The target is a heme-binding protein from an Erysipelotrichaceae bacterium.

Target sequence: MMNFNEFLHVQALEMGLEAVRLVKERQWRRIGVRIILHDVLVFQYLMDGKNEDNYLQGKINVVKTTGLSSDEVYNRRAEFEHLLDKAEYCVSGGAVPIIVKGEVYGVIAISGMTQEKDHELAMEVLKNAYERVSA

Starting nanobody, numbered sequentially along the chain: QVQLQESGGGLVQPGGSLRLSCTASESLSSFYDMGWYRQISGKERELVARIETGSGTTDYSDSVKGRFTITRDNTKNTVYLQMNSLKRGDTAVYYCNAFRYFRGGDSDIWGQGTQVTVSS

Backbone model:
Amino acid sequence: MMNFNEFLHVQALEMGLEAVRLVKERQWRRIGVRIILHDVLVFQYLMDGKNEDNYLQGKINVVKTTGLSSDEVYNRRAEFEHLLDKAEYCVSGGAVPIIVKGEVYGVIAISGMTQEKDHELAMEVLKNAYERVSA
Amino acid sequence: QVQLQESGGGLVQPGGSLRLSCTASESLSSFYDMGWYRQISGKERELVARIETGSGTTDYSDSVKGRFTITRDNTKNTVYLQMNSLKRGDTAVYYCNAFRYFRGGDSDIWGQGTQVTVSS
């Protein structure tokens, strides 16, 4: 489990820009990225062709309510039926908690690809951010 | 259930041309994007060309830029891939794809695939 000692706004910027760069390099589908720290929006970018993407906030809401990635909640959705038909939640992979000192401190959310790739990319950029500070 | 029907594959000599067609069982506007992927024997399926149904924005893999063109006809629910200046390396099964997302899951919809063989 990636457990940060601290997480700064510049790290959120770095992760968001990396997600967009990787999507372009790999010629993956265009995405939106949203990063929230302490309930404050500190990064958002919607690639060309992405207008509104209510799935970003819906995925974030899953993480904030459960403390789990939206991918894990999707995989365990029988345990989370109370979220499945509420409009404010999007139970679909792509949002991952940012853990600082053992607590959910923030959330990175990605949307625009399959839920598996949204989750994979969110995990990848978070892992890279973690490796940069734990090295 | 959405179905994608592909046509237009076949055998062609290097330097030749083919046009692939993919007709969807519903309006193209119901998808976020549509496109073509290919699987070269022994390799993973890769993007060839994609068109976003709202904006008309296109993406091409580097290996086909300038040679292939994706277009659409909304009145026929059909996307086309015009493949020019074909090379032996373009030999693959070509799959039509449509992408629609919804709450609780995303959906890639795939055609059955059509073989394109470039050989002299």

All structures and outcomes here are computed predictions, not laboratory measurements.

## Trial 1: E52N/Y101H

The binder's Glu52, in CDR2, forms a salt bridge with target Arg30, while Tyr101, in CDR3, rests against target Tyr55. What does E52N/Y101H do?

Prediction: The pair is predicted to improve binding and becomes the baseline. Asn52 only grazes target Gly49, and His101 keeps the Tyr55 contact. The binder's Thr58 gains a backbone hydrogen bond to target Arg30. Neither replacement can be credited alone here.

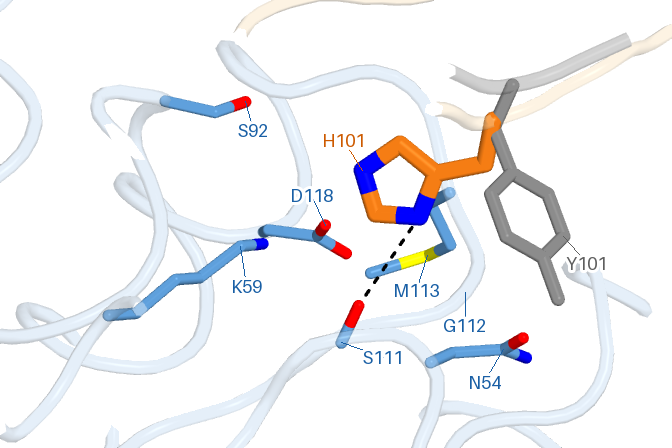
Y101H, with the old side chain gray, the new one orange and target residues, including Ser111, Gly112 and Met113, blue. These views use one predicted model apiece and draw its polar contacts as dashes; the discussion ignores those that don't recur across predictions.

## Trial 2: S55N

Ser55, in CDR2, lightly brushes target Gly49 and Asn51. How does S55N fare?

Prediction: Predicted affinity is higher, and S55N joins the baseline. Asn55 only skims target Asp48 and Gly49, but binder Tyr32 now meets target Gly112, and binder Arg50 and Tyr60 gain hydrogen bonds to target Gln27. The benefit may be indirect.

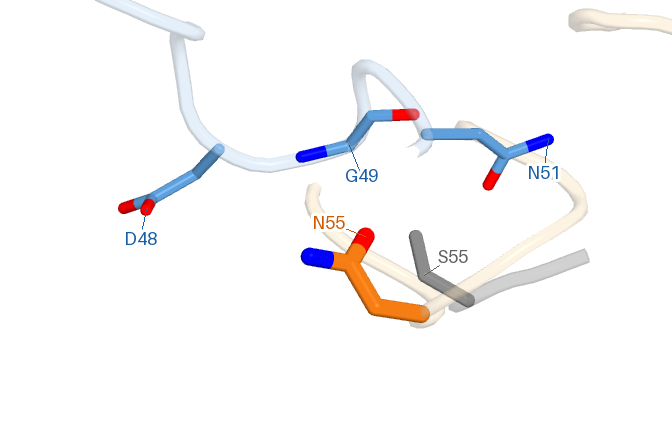
S55N beside target Asp48, Gly49 and Asn51.

## Trial 3: N52S

In the baseline, binder Asn52 lies against target Gly49 and hydrogen-bonds to its backbone. What follows from N52S?

Prediction: The variant is predicted to bind far worse. Serine keeps both contacts, so they do not explain the drop. The binder's two hydrogen bonds to target Gln27 disappear, perhaps reflecting a shifted pose.

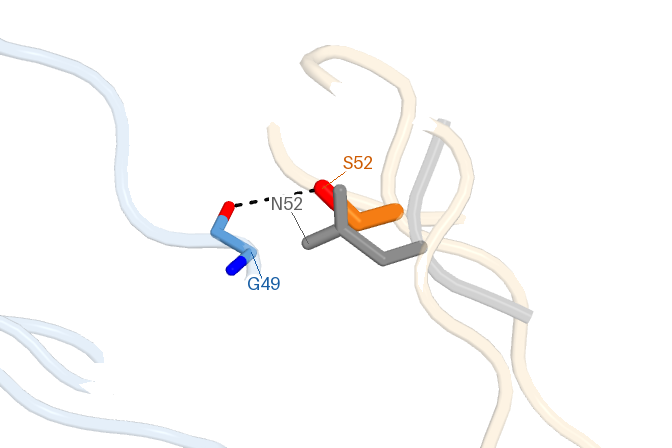
N52S beside target Gly49.

## Trial 4: R50Y/R103T

Arg50, in CDR2, lies against target Arg29 and hydrogen-bonds to the backbone of Gln27 and Trp28. Arg103, in CDR3, bonds to the target backbone at Leu84, Lys86 and Tyr89. What does R50Y/R103T do?

Prediction: The pair is predicted to be strongly deleterious. No reliable binding arrangement emerges. Losing both sets of hydrogen bonds is a plausible cause.

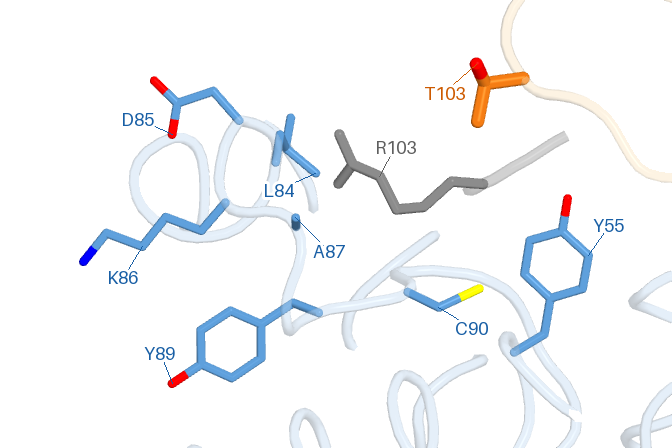
R103T, overlaid on the baseline pose, near target Leu84, Lys86 and Tyr89.

## Trial 5: N52K/R103T

Binder Asn52 holds target Gly49, while binder Arg103 reaches the target backbone around Lys86. What about N52K/R103T?

Prediction: Predicted affinity is far lower, and the binder's placement is uncertain. Threonine may be too short to reach that backbone, but R103T again has a partner that could share the blame.

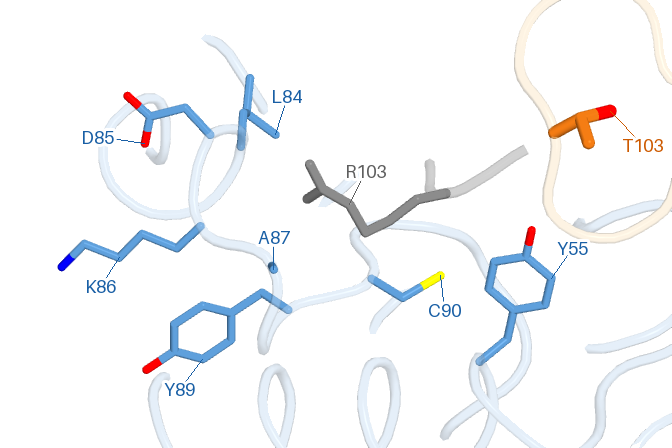
R103T, overlaid on the baseline pose, near target Lys86, Ala87 and Cys90.

## Trial 6: T58P

Thr58, in CDR2, makes only glancing contact with target Arg30 in this baseline. Does T58P matter?

Prediction: It is predicted to impair binding severely. Pro58 has no consistent target contact. Proline lacks a backbone NH and restricts the chain's shape, which may disturb the segment facing Arg30.

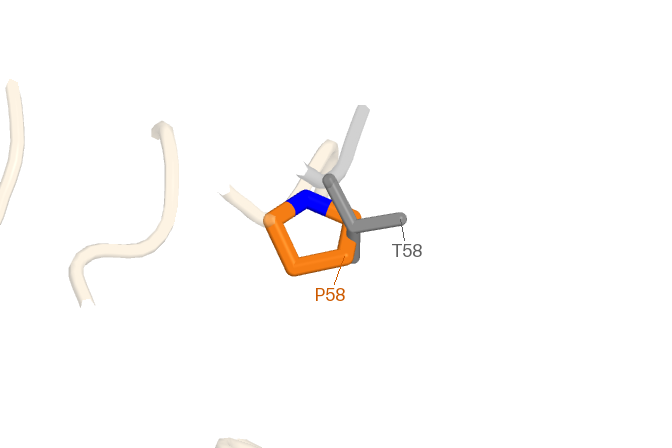
T58P, with no target residue close enough to draw.

## Trial 7: D59W/H101D

Asp59, in CDR2, forms a salt bridge with target Arg30. Binder His101 touches target Tyr55 and Gly112 and hydrogen-bonds to the Met113 backbone. How does D59W/H101D compare?

Prediction: This variant is predicted to bind much worse and cannot be placed with confidence. Losing the salt bridge, putting a charge where a ring sat, or both could be responsible.

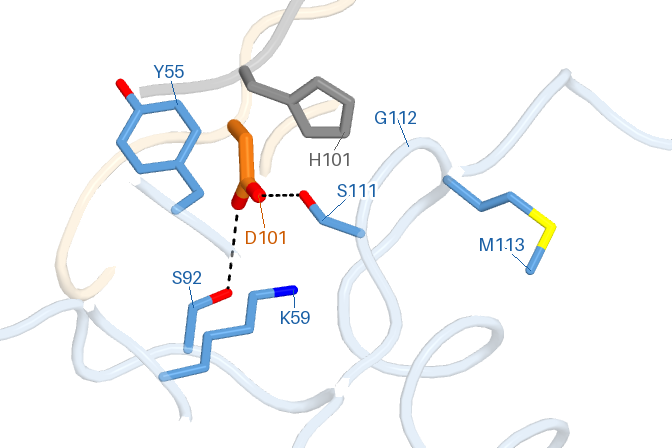
H101D among target Tyr55, Gly112 and Met113.

## Trial 8: N97T

Asn97, in CDR3, hydrogen-bonds to target Arg29. What is the effect of N97T?

Prediction: The replacement is predicted to be highly deleterious. Thr97 finds no lasting partner, and binder Tyr32 loses its contacts with target Arg30, Lys50 and Gly112. The shorter, branched side chain probably cannot reach Arg29.

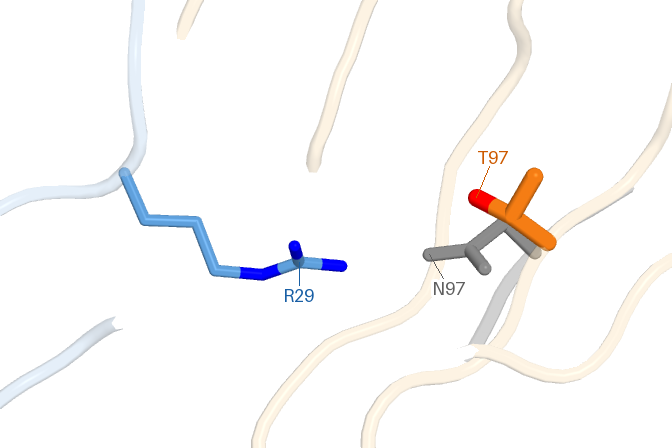
N97T beside target Arg29.

## Trial 9: N55Y/G104P

Binder Asn55 skims target Asp48 and Gly49. Gly104, in CDR3, sits loosely by target Tyr74, Val91 and their neighbors. What does N55Y/G104P bring?

Prediction: Predicted affinity is much lower. The new tyrosine settles against target Gly49 and the proline grazes only Tyr74, while the hydrogen bonds to target Gln27 are lost. Proline may distort CDR3, though its effect is not isolated.

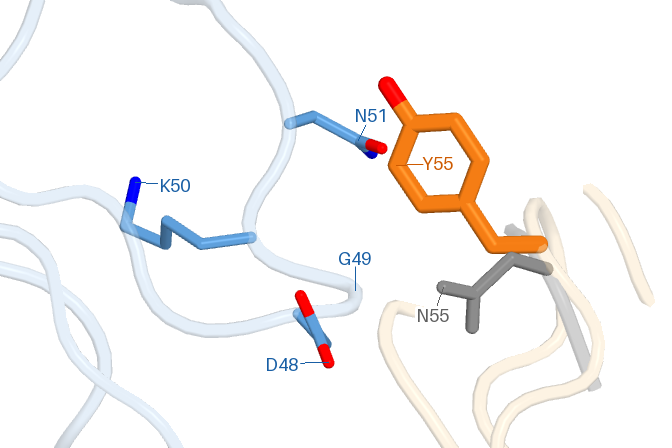
N55Y near target Asp48, Gly49, Lys50 and Asn51.

## Trial 10: T57D

Thr57, in CDR2, rests on target Arg30. How does T57D fare?

Prediction: It is predicted to impair binding. Asp57 forms a salt bridge with Arg30 but also approaches target Asp48, and binder His101 loses its bond to target Met113. Repulsion between the aspartates may outweigh the new attraction.

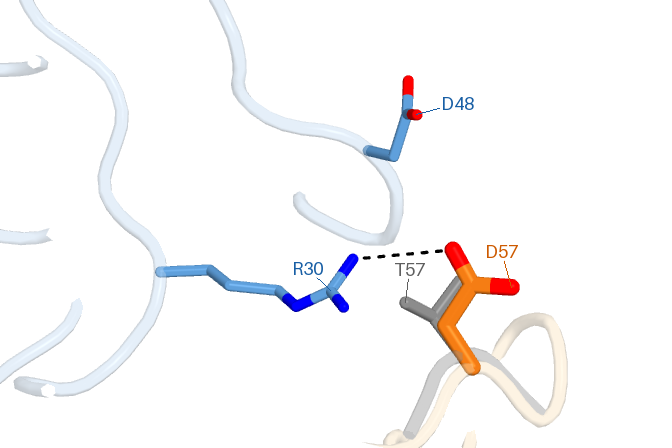
T57D with target Arg30 and Asp48.

## Trial 11: R50W/H101M

Binder Arg50 and His101 both hydrogen-bond to the target backbone, the first at Gln27 and Trp28, the second at Met113. What happens with R50W/H101M?

Prediction: Binding is predicted to be far worse, with no trustworthy model of the complex. These more hydrophobic side chains probably cannot reproduce the polar contacts, and either could be at fault.

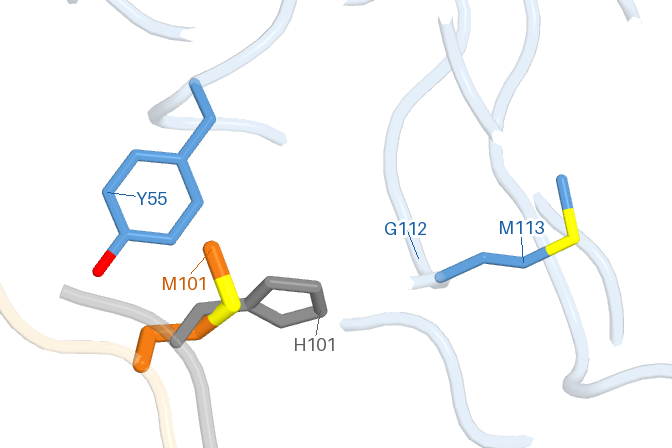
H101M, overlaid on the baseline pose, near target Tyr55, Gly112 and Met113.

## Trial 12: N52E

Binder Asn52 bonds to the backbone of target Gly49. What if N52E restores the starting glutamate?

Prediction: The reversal is predicted to be strongly deleterious. The salt bridge with target Arg30 returns, but binder Tyr32 and His101 both lose contact with target Gly112. Since serine also fares poorly, asparagine's particular size and amide group seem to matter.

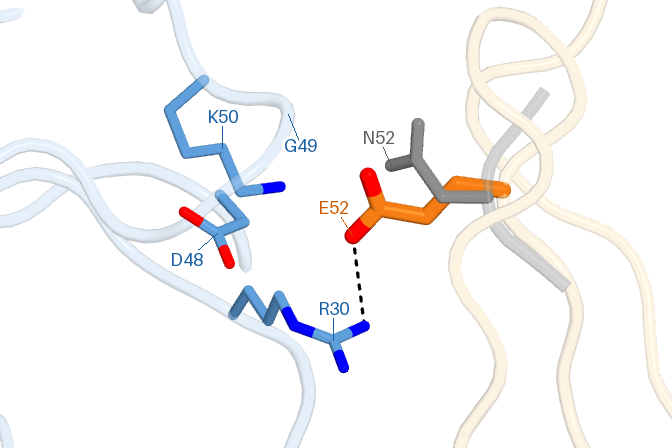
N52E near target Arg30, Asp48, Gly49 and Lys50.

## Trial 13: Y32Q/R103G

Tyr32, in CDR1, bonds to the backbone of target Arg30 and touches Lys50 and Gly112. Binder Arg103 grips the target backbone around Lys86. What does Y32Q/R103G do?

Prediction: Predicted affinity is lower. Gln32 hydrogen-bonds to the backbone of target Gly112, while Gly103 makes only faint contacts. One new bond probably cannot make up for two large side chains.

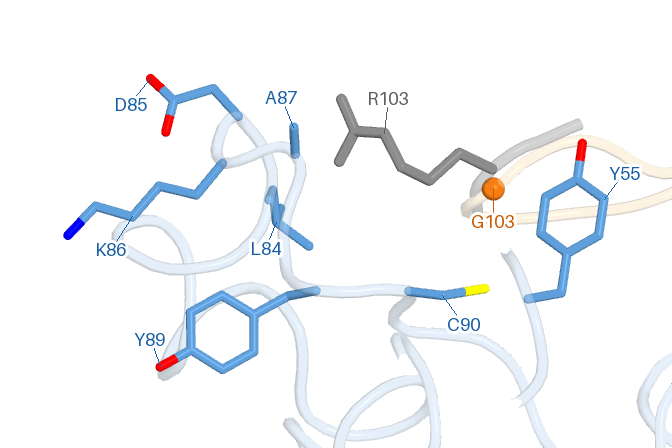
R103G near target Tyr55, Leu84, Lys86 and Tyr89.

## Trial 14: F99R

Phe99, in CDR3, nestles against target Arg29, Met113 and Thr114. How does F99R compare?

Prediction: It is predicted to impair binding greatly, leaving the binder's position unresolved. The likely reason is that it removes aromatic packing and puts a positive charge beside Arg29.

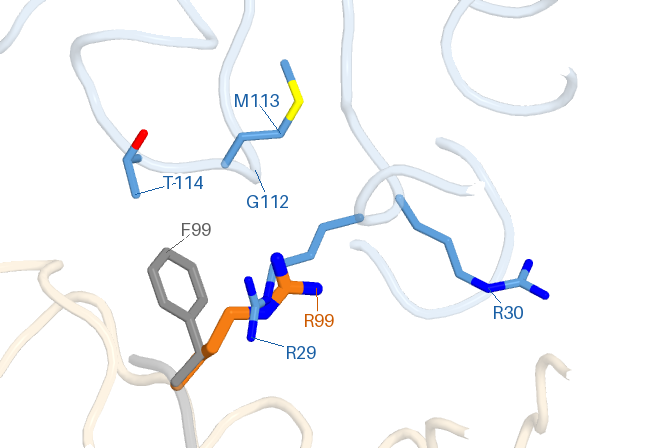
F99R, overlaid on the baseline pose, near target Arg29, Met113 and Thr114.

## Trial 15: R103N/D108N

Binder Arg103 bonds to the target backbone at Leu84, Lys86 and Tyr89. Asp108, also in CDR3, forms a salt bridge with target Arg29. What follows from R103N/D108N?

Prediction: The pair is predicted to be beneficial and enters the baseline. Asn103 keeps those backbone partners and adds target Leu83 and Val91, while binder Gly104 bonds to Val91 backbone to backbone. Asn108 gives up the salt bridge. A compact amide that both donates and accepts hydrogen bonds may suit the backbone around Val91, although neither replacement is tested alone.

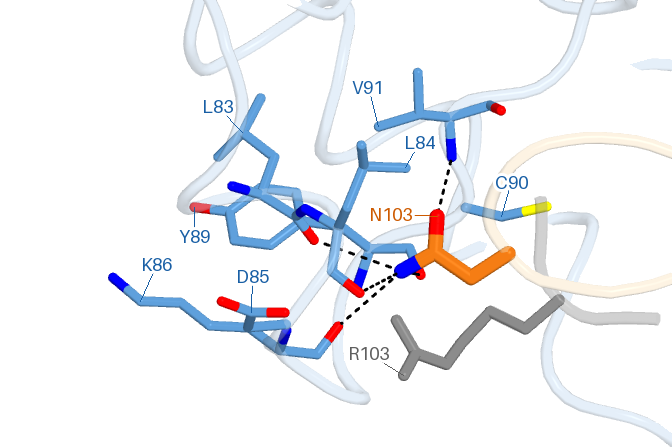
R103N among target Leu83, Leu84, Lys86, Tyr89 and Val91.

## Trial 16: G105S

Gly105, in CDR3, lightly contacts target Tyr74, Val91, Ser92 and Gln115. What is the effect of G105S?

Prediction: The variant is predicted to bind worse. Ser105 makes no stable contact, and binder Asn103 loses its hold on target Leu83 and Leu84. Glycine's flexibility may help position Asn103.

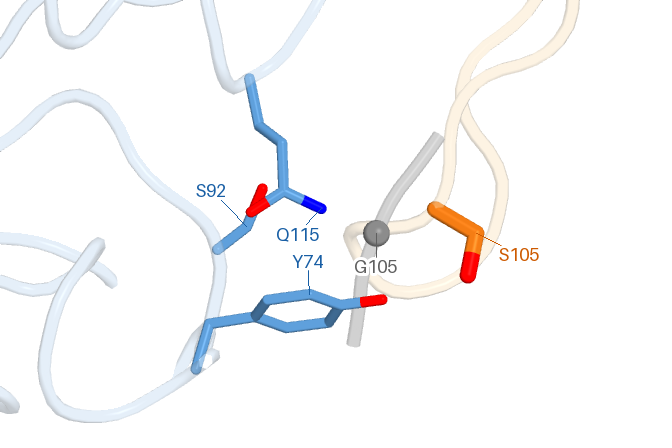
G105S near target Tyr74, Ser92 and Gln115.

## Trial 17: T58Y

Binder Thr58 now hydrogen-bonds through its backbone to target Arg30. Does T58Y matter?

Prediction: The replacement is predicted to be about neutral and is not carried forward. Tyr58 keeps the bond, though binder Thr57 loses its contact with Arg30. Together with T58P, this suggests that the backbone matters more here than the side chain.

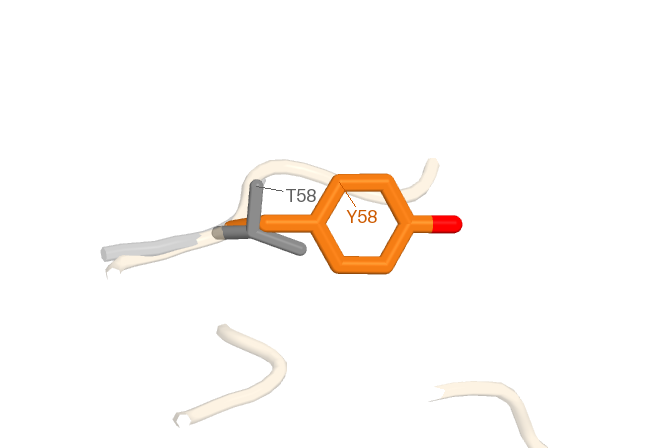
T58Y, with no target residue close enough to draw.

## What the predictions favor

The best design carries E52N/S55N/Y101H/R103N/D108N. It is predicted to bind far better than the starting nanobody, with a confidently modelled interface.

Final sequence: QVQLQESGGGLVQPGGSLRLSCTASESLSSFYDMGWYRQISGKERELVARINTGNGTTDYSDSVKGRFTITRDNTKNTVYLQMNSLKRGDTAVYYCNAFRHFNGGDSNIWGQGTQVTVSS

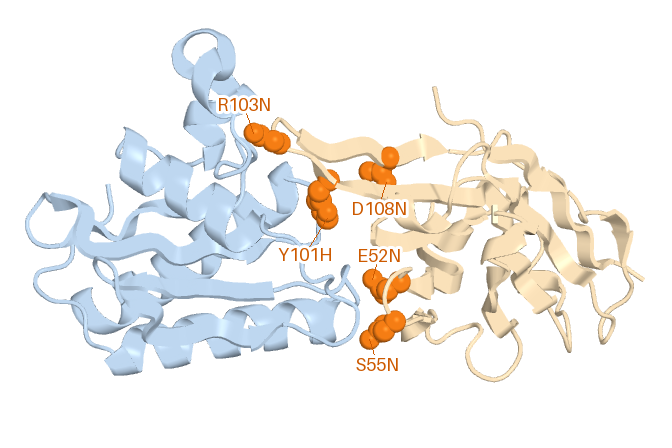
The final complex, with the target pale blue, the binder pale orange and side chains that differ from the start as orange spheres.

The predictions favor a binder that surrounds target Arg29 with acidic Asp33, polar Asn97, aromatic Phe99 and the long side chain of Arg50. Target Arg30 is met by binder Tyr32, acidic Asp59, uncharged Thr57 and the backbone at position 58.

Elsewhere they favor polar side chains that bond to the target's backbone: binder Asn52 at Gly49, His101 at Met113, and Asn103 between Leu83 and Val91. Support for the last two comes only from paired replacements. The binder's Asn55 and Gly105 appear to help indirectly.

The predictions argue against proline at binder position 58, arginine at 99, shorter side chains at 52 or 97, and acids at 52 or 57, even though both acids form a salt bridge. Aromatics at 50, threonine at 103 and proline at 104 are also suspect, though each is seen only in combination.